Substitutions in a nanobody against acylphosphatase

The starting design is a nanobody that sits against its target, acylphosphatase, using all three CDR loops and part of its framework.

Starting nanobody: QWQLVESGGGLVQAGGSLRLSCTASGFIFRLSAMGWYRQTAGNEREWVAAIAPSGSTEYADSVKGRFTISRDNAKNTVYLQMNSLKPEDTAVYYCAALEPYSRDSKLGKIYWGQGTPVTVSS

Target: MSDEARITAWVRGRVQGVGFRWFTRENALEIGGLTGFALNLDDGRVQVVAEGPRENCHRLLDWLRSGDTPGRVDGVTEIWDTPRGGYEGFQVR

The structures and binding outcomes described here all come from computation, not measurement. Numbering is sequential along each chain and follows no antibody scheme.

CDR1 and CDR2 gather around target Trp22, while CDR3 spreads across target Phe23, Glu30, Trp63 and Pro70. In the framework, Tyr37 hydrogen-bonds to the backbone of target Val18, and Glu44 forms salt bridges with target Arg14 and Arg72. Each variant is made from the best nanobody so far, called the parent, and compared with it.

Problem: Ala50 in CDR2 rests against target Trp22. What does Ala50Lys do?

Solution: The modelled interface deteriorates, and no reliable pose emerges. A long, charged side chain probably fits poorly beside the tryptophan ring.

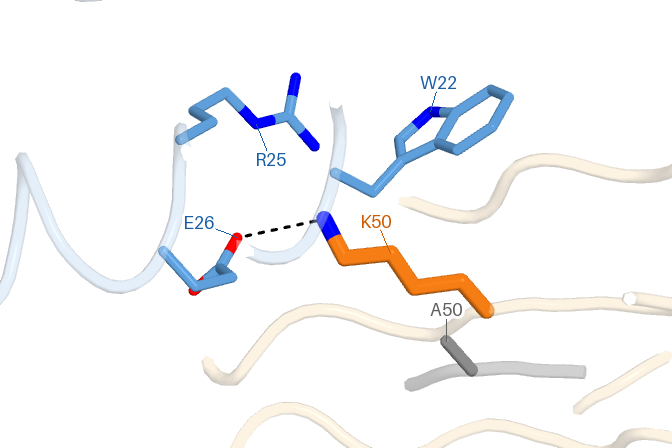
Ala50Lys near target Trp22, Arg25 and Glu26, with the old side chain gray, the new one orange and target residues blue. Dashes in these pictures mark polar contacts in a single prediction; the text counts only contacts that most of the models share.

Problem: Leu98 in CDR3 touches target Phe23, Glu26 and Asn27. How does Leu98Met fare?

Solution: Predicted binding is about the same, so the parent stays. Methionine reaches the same residues, suggesting that either hydrophobic side chain suits this space.

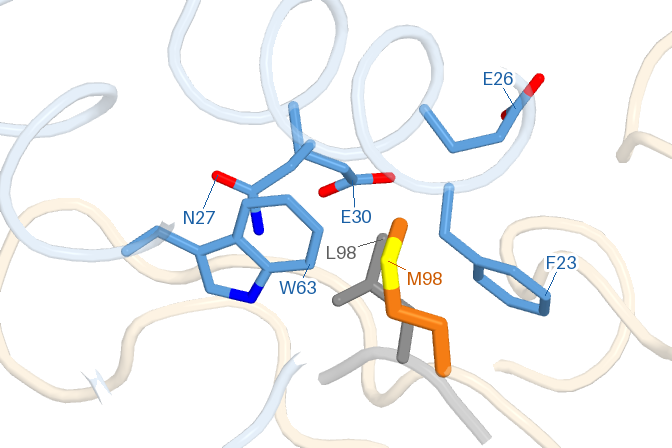
Leu98Met among target Phe23, Glu26, Asn27, Glu30 and Trp63.

Problem: Ala52 in CDR2 contacts target Trp22, while Lys106 in CDR3 has no consistent partner. What follows from Ala52Val with Lys106Arg?

Solution: This variant is expected to be a weaker binder, and its placement is uncertain. Branched valine may crowd the tryptophan, but the two substitutions' effects cannot be separated.

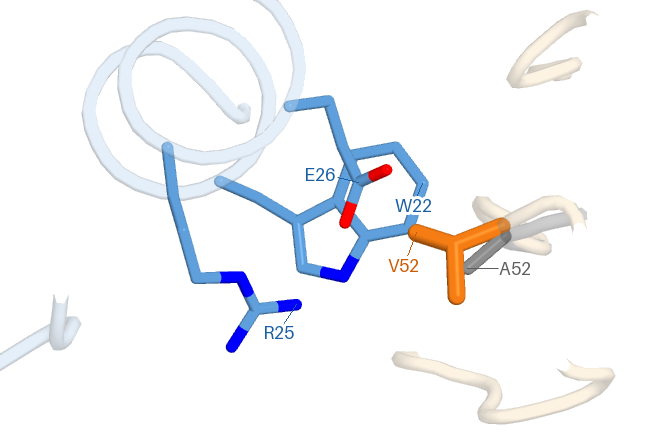
Ala52Val, laid onto the parent's pose, near target Trp22, Arg25 and Glu26.

Problem: Ile110 in CDR3 lies against target Phe23, Thr69 and Pro70. What happens with Ile110Leu?

Solution: The modelled interface improves, making this the parent. Leucine touches target Phe23 and Pro70, and binder Ala50 now also reaches that phenylalanine. Moving the branch point away from the backbone may let the surfaces settle together.

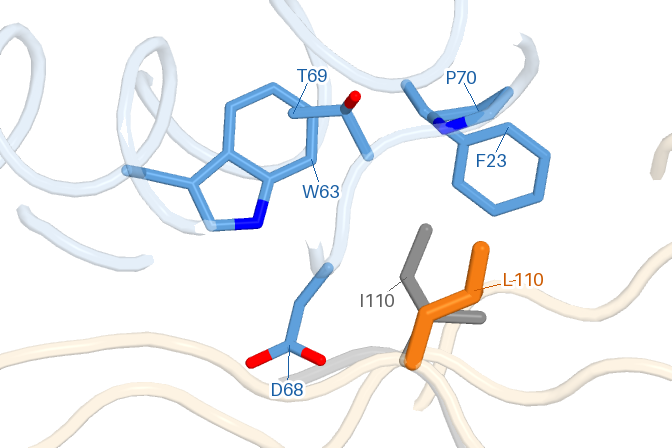
Ile110Leu among target Phe23, Trp63, Asp68, Thr69 and Pro70.

Problem: The backbone of Gly108 in CDR3 hydrogen-bonds to target Trp63. What comes of Gly108Ala?

Solution: A stronger binder is expected, and the substitution is kept. Alanine only grazes target Asn27, Trp63 and Asp68, but binder Leu98 gains contact with target Trp63, and binder Leu110 with target Asp68. Being less flexible than glycine, alanine may steady the loop.

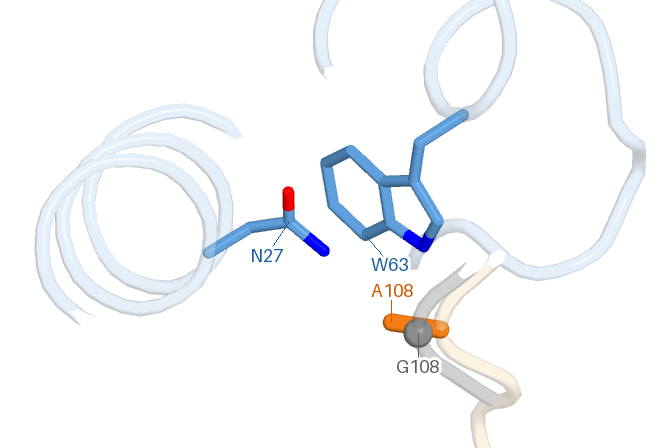
Gly108Ala beside target Asn27 and Trp63.

Problem: Binder Leu110 now rests on target Asp68, Thr69 and Pro70. How does Leu110Pro compare?

Solution: The modelled interface deteriorates sharply, leaving no dependable pose. Proline has less reach and restricts the backbone, either of which could disrupt packing against this target loop.

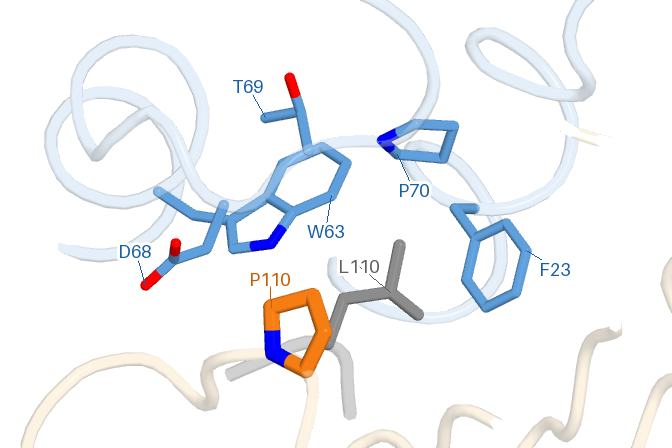
Leu110Pro among target Phe23, Trp63, Asp68, Thr69 and Pro70.

Problem: Binder Ala52 sits against target Trp22. What is the effect of Ala52Leu?

Solution: The variant is expected to be a much weaker binder and cannot be placed with confidence. Together with the earlier valine variant, this suggests little spare room beside the tryptophan.

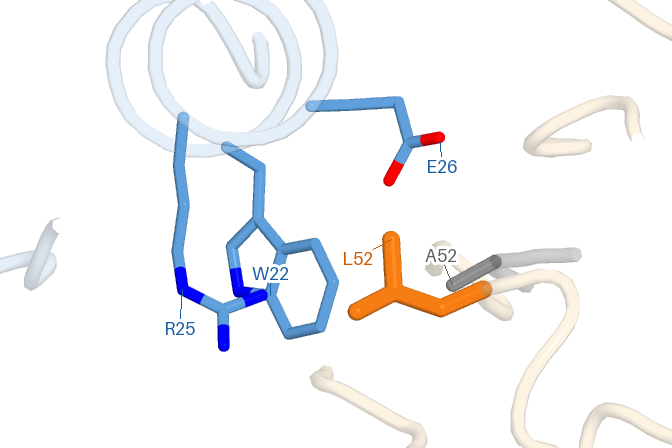
Ala52Leu near target Trp22, Arg25 and Glu26.

Problem: Glu99 in CDR3 makes no lasting contact with the target. What does Glu99Asn do?

Solution: The modelled interface holds about level, and the parent stays. Asparagine finds no regular partner either, so the charge here probably matters little.

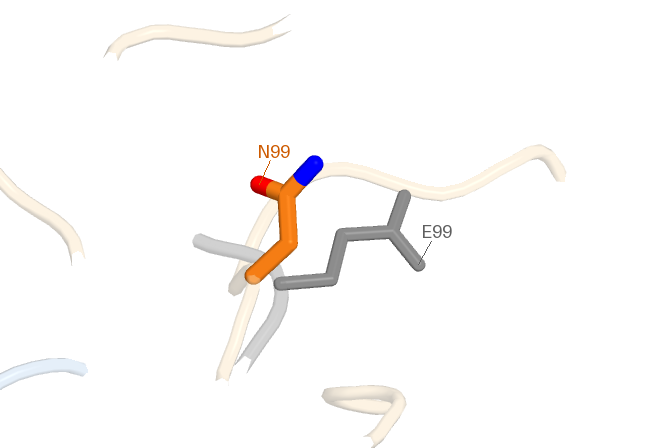
Glu99Asn, with no target residue close enough to draw.

Problem: Tyr101 in CDR3 hydrogen-bonds to target Asn27 and lies against target Asn27, Glu30 and Ile31. How does Tyr101Pro fare?

Solution: The modelled interface improves, and proline is carried forward. It gives up the hydrogen bond but still touches target Glu30 and Ile31, while binder Leu107 gains contact with target Arg59. The rigid ring may favor a loop shape that fits these target helices.

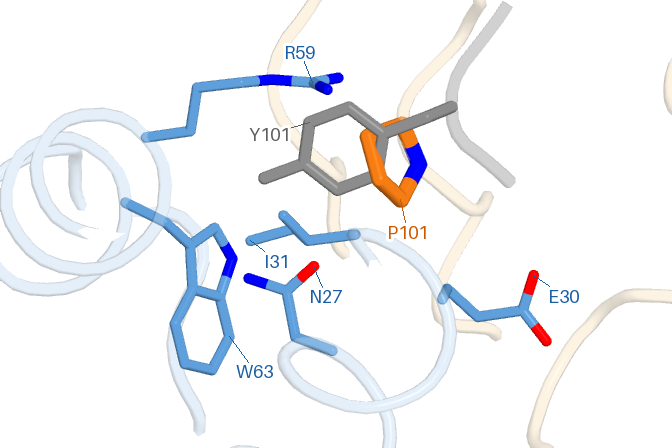
Tyr101Pro among target Asn27, Glu30, Ile31, Arg59 and Trp63.

Problem: In CDR1, Leu31 brushes target Glu30 and Met34 just reaches target Phe23. What happens with Leu31Arg plus Met34Leu?

Solution: Expected to be a stronger binder, this variant becomes the parent. Arginine forms a salt bridge with target Glu30, while the new leucine remains at the edge of target Phe23. The charge pairing is a plausible cause, though neither substitution is tested alone.

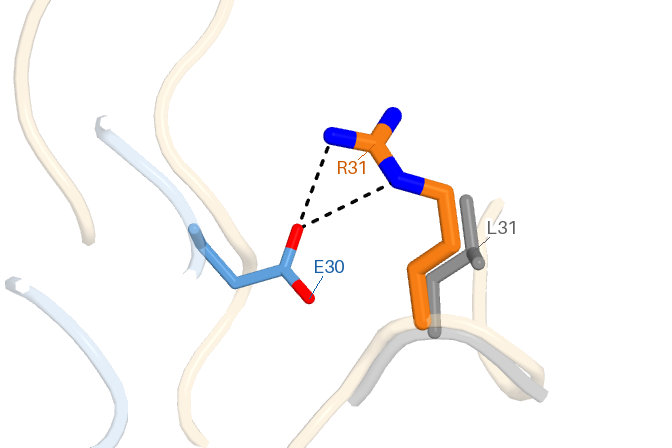
Leu31Arg beside target Glu30.

Problem: In this parent, binder Ala108 makes a backbone hydrogen bond to target Trp63. What follows from Ala108Lys?

Solution: The modelled interface deteriorates greatly. Lysine touches target Asn27, but the hydrogen bond disappears. Despite new contacts elsewhere with target Phe23, binder Lys106 loses its backbone bond to target Arg59, and binder Leu107 leaves target Arg59 and Asp62. The long side chain probably pushes CDR3 off that helix.

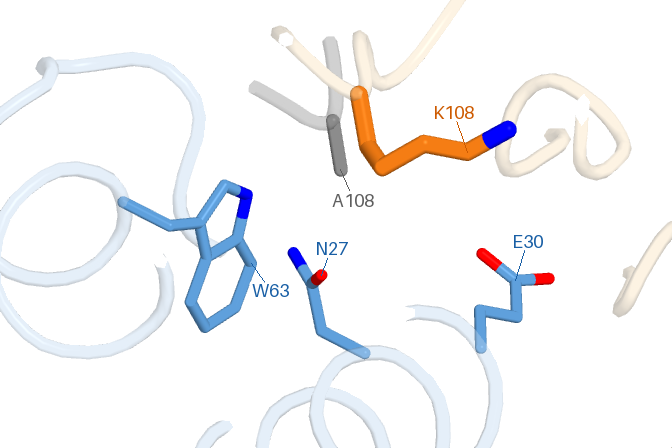
Ala108Lys near target Asn27, Glu30 and Trp63.

Problem: Binder Leu110 contacts target Asp68, Thr69 and Pro70, and its backbone hydrogen-bonds to the aspartate. How does Leu110Asn compare?

Solution: A far weaker binder is expected, with no trustworthy pose. Asparagine is close to leucine in size but polar, so this site seems to need hydrophobic packing.

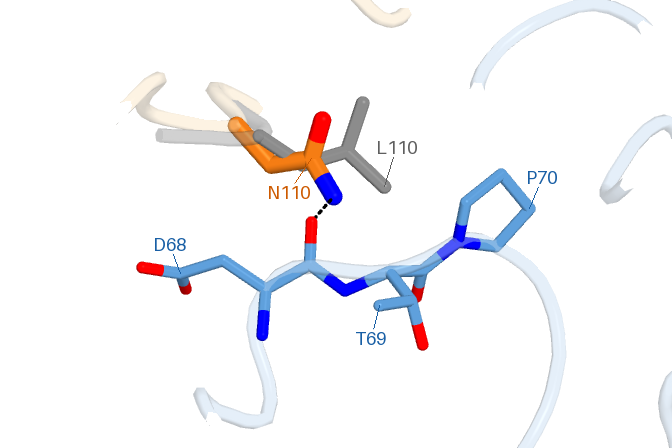
Leu110Asn beside target Asp68, Thr69 and Pro70.

Problem: Gly35 in CDR1 lightly touches target Phe23. What comes of Gly35Ala?

Solution: Predicted binding hardly changes, and glycine stays. The new alanine and binder Leu110 both meet target Phe23, while binder Ala50 loses it, so the changes may cancel out.

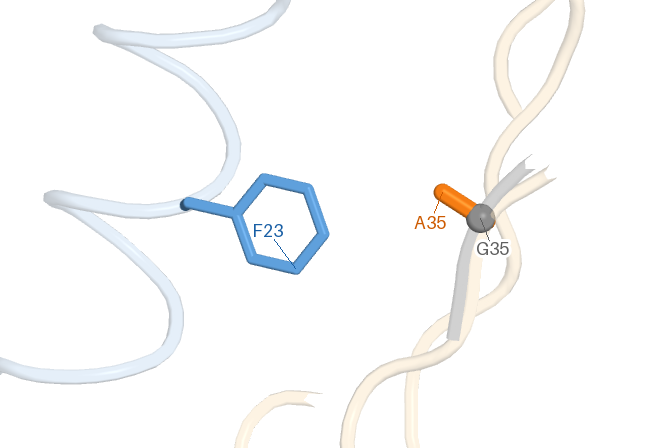
Gly35Ala beside target Phe23.

Problem: Binder Ala108 holds target Trp63 through a backbone hydrogen bond. What does Ala108Phe do?

Solution: The modelled interface deteriorates severely. The ring contacts target Asn27, Glu30, Ile31 and Trp63, but binder Pro101 loses target Glu30 and Ile31, and the backbone bonds from binder positions 106 and 108 vanish. As with lysine, bulk appears to displace the surrounding loop.

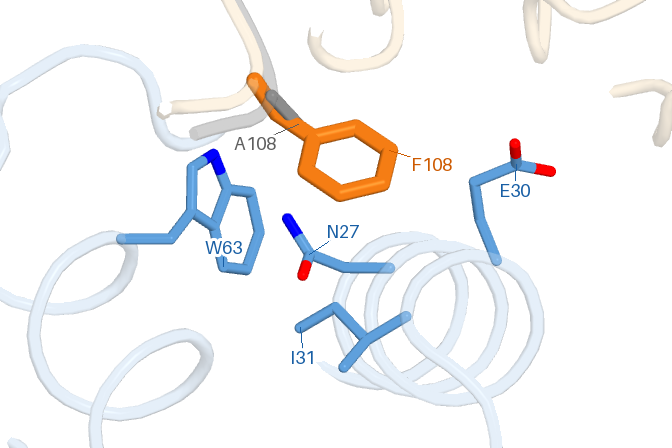
Ala108Phe among target Asn27, Glu30, Ile31 and Trp63.

Problem: The backbone of binder Lys106 hydrogen-bonds to target Arg59. What is the effect of Lys106Pro?

Solution: The variant is expected to bind about as well, and the parent is retained. Proline preserves the bond, although binder Pro101 loses contact with target Glu30. This position probably contributes mainly through its backbone.

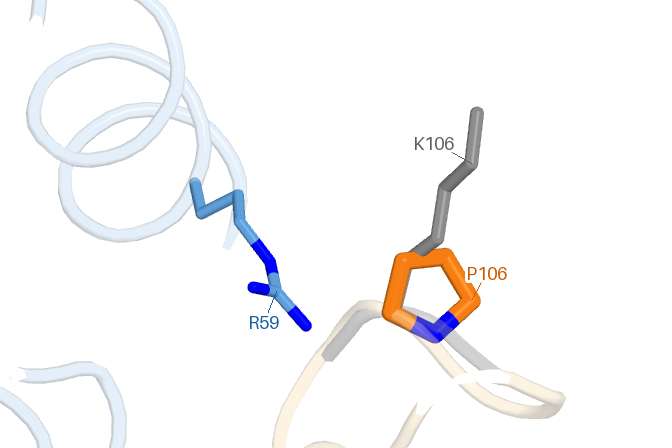
Lys106Pro beside target Arg59.

Problem: Ala33 in CDR1 lies among target Trp22, Phe23 and Glu26. How does Ala33Thr fare?

Solution: A weaker binder is expected. Threonine keeps the same partners and binder Ala52 gains target Glu26, so the contacts do not explain the decline.

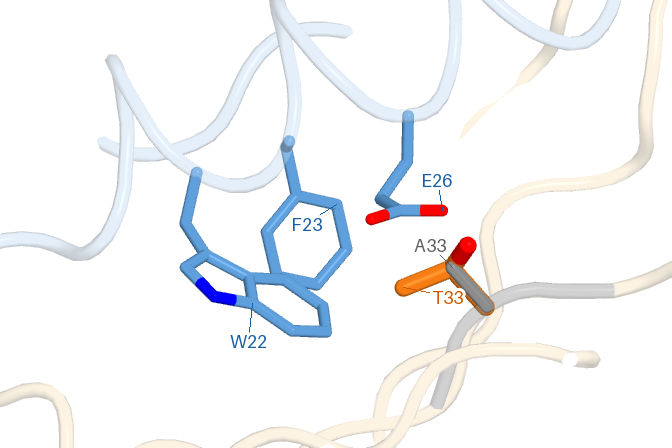
Ala33Thr among target Trp22, Phe23 and Glu26.

Problem: Glu58 in CDR2 rests on target Trp22, and Pro100 in CDR3 on target Glu30. What happens with Glu58Tyr plus Pro100Arg?

Solution: The modelled interface deteriorates markedly. Both positions keep their partners, arginine adds a salt bridge to target Glu30, and binder Leu110 reaches target Phe23. However, binder Ala33 and Ala50 lose that phenylalanine, and binder Pro101 loses target Ile31. The disturbed packing may outweigh the salt bridge, and either substitution could be responsible.

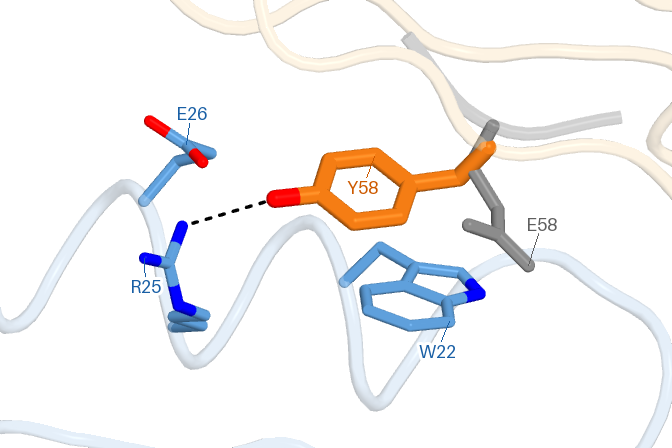
Glu58Tyr near target Trp22, Arg25 and Glu26.

The best design overall carries Leu31Arg, Met34Leu, Tyr101Pro, Gly108Ala and Ile110Leu. Its interface is confidently modelled, and it is expected to be a much stronger binder than the starting nanobody.

Final nanobody: QWQLVESGGGLVQAGGSLRLSCTASGFIFRRSALGWYRQTAGNEREWVAAIAPSGSTEYADSVKGRFTISRDNAKNTVYLQMNSLKPEDTAVYYCAALEPPSRDSKLAKLYWGQGTPVTVSS

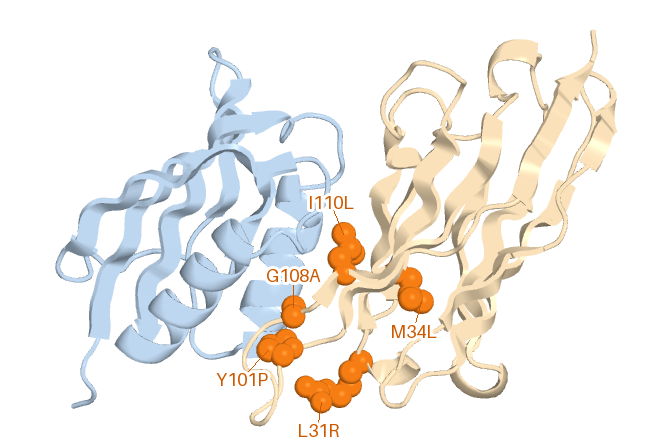
The final complex, with the target pale blue, the binder pale orange and side chains that differ from the start as orange spheres.

For this target, the predictions favor small side chains around its Trp22 and Phe23, with alanine at binder positions 33, 50 and 52. In CDR3 they favor leucine or methionine at 98, proline at 101, alanine at 108 beside target Trp63, and leucine at 110 against the target loop from Asp68 to Pro70. Binder Arg31, introduced together with Leu34, complements the charge of target Glu30. Framework Tyr37, Glu44 and Trp47 also carry the interface, though no variant tests them.

The predictions argue against larger side chains at binder positions 33, 50 and 52, bulk at 108, proline or asparagine at 110, and Glu58Tyr combined with Pro100Arg. They favor keeping the CDR3 backbone bonded to target Arg59 and Trp63 over adding side-chain contacts that disturb this fit.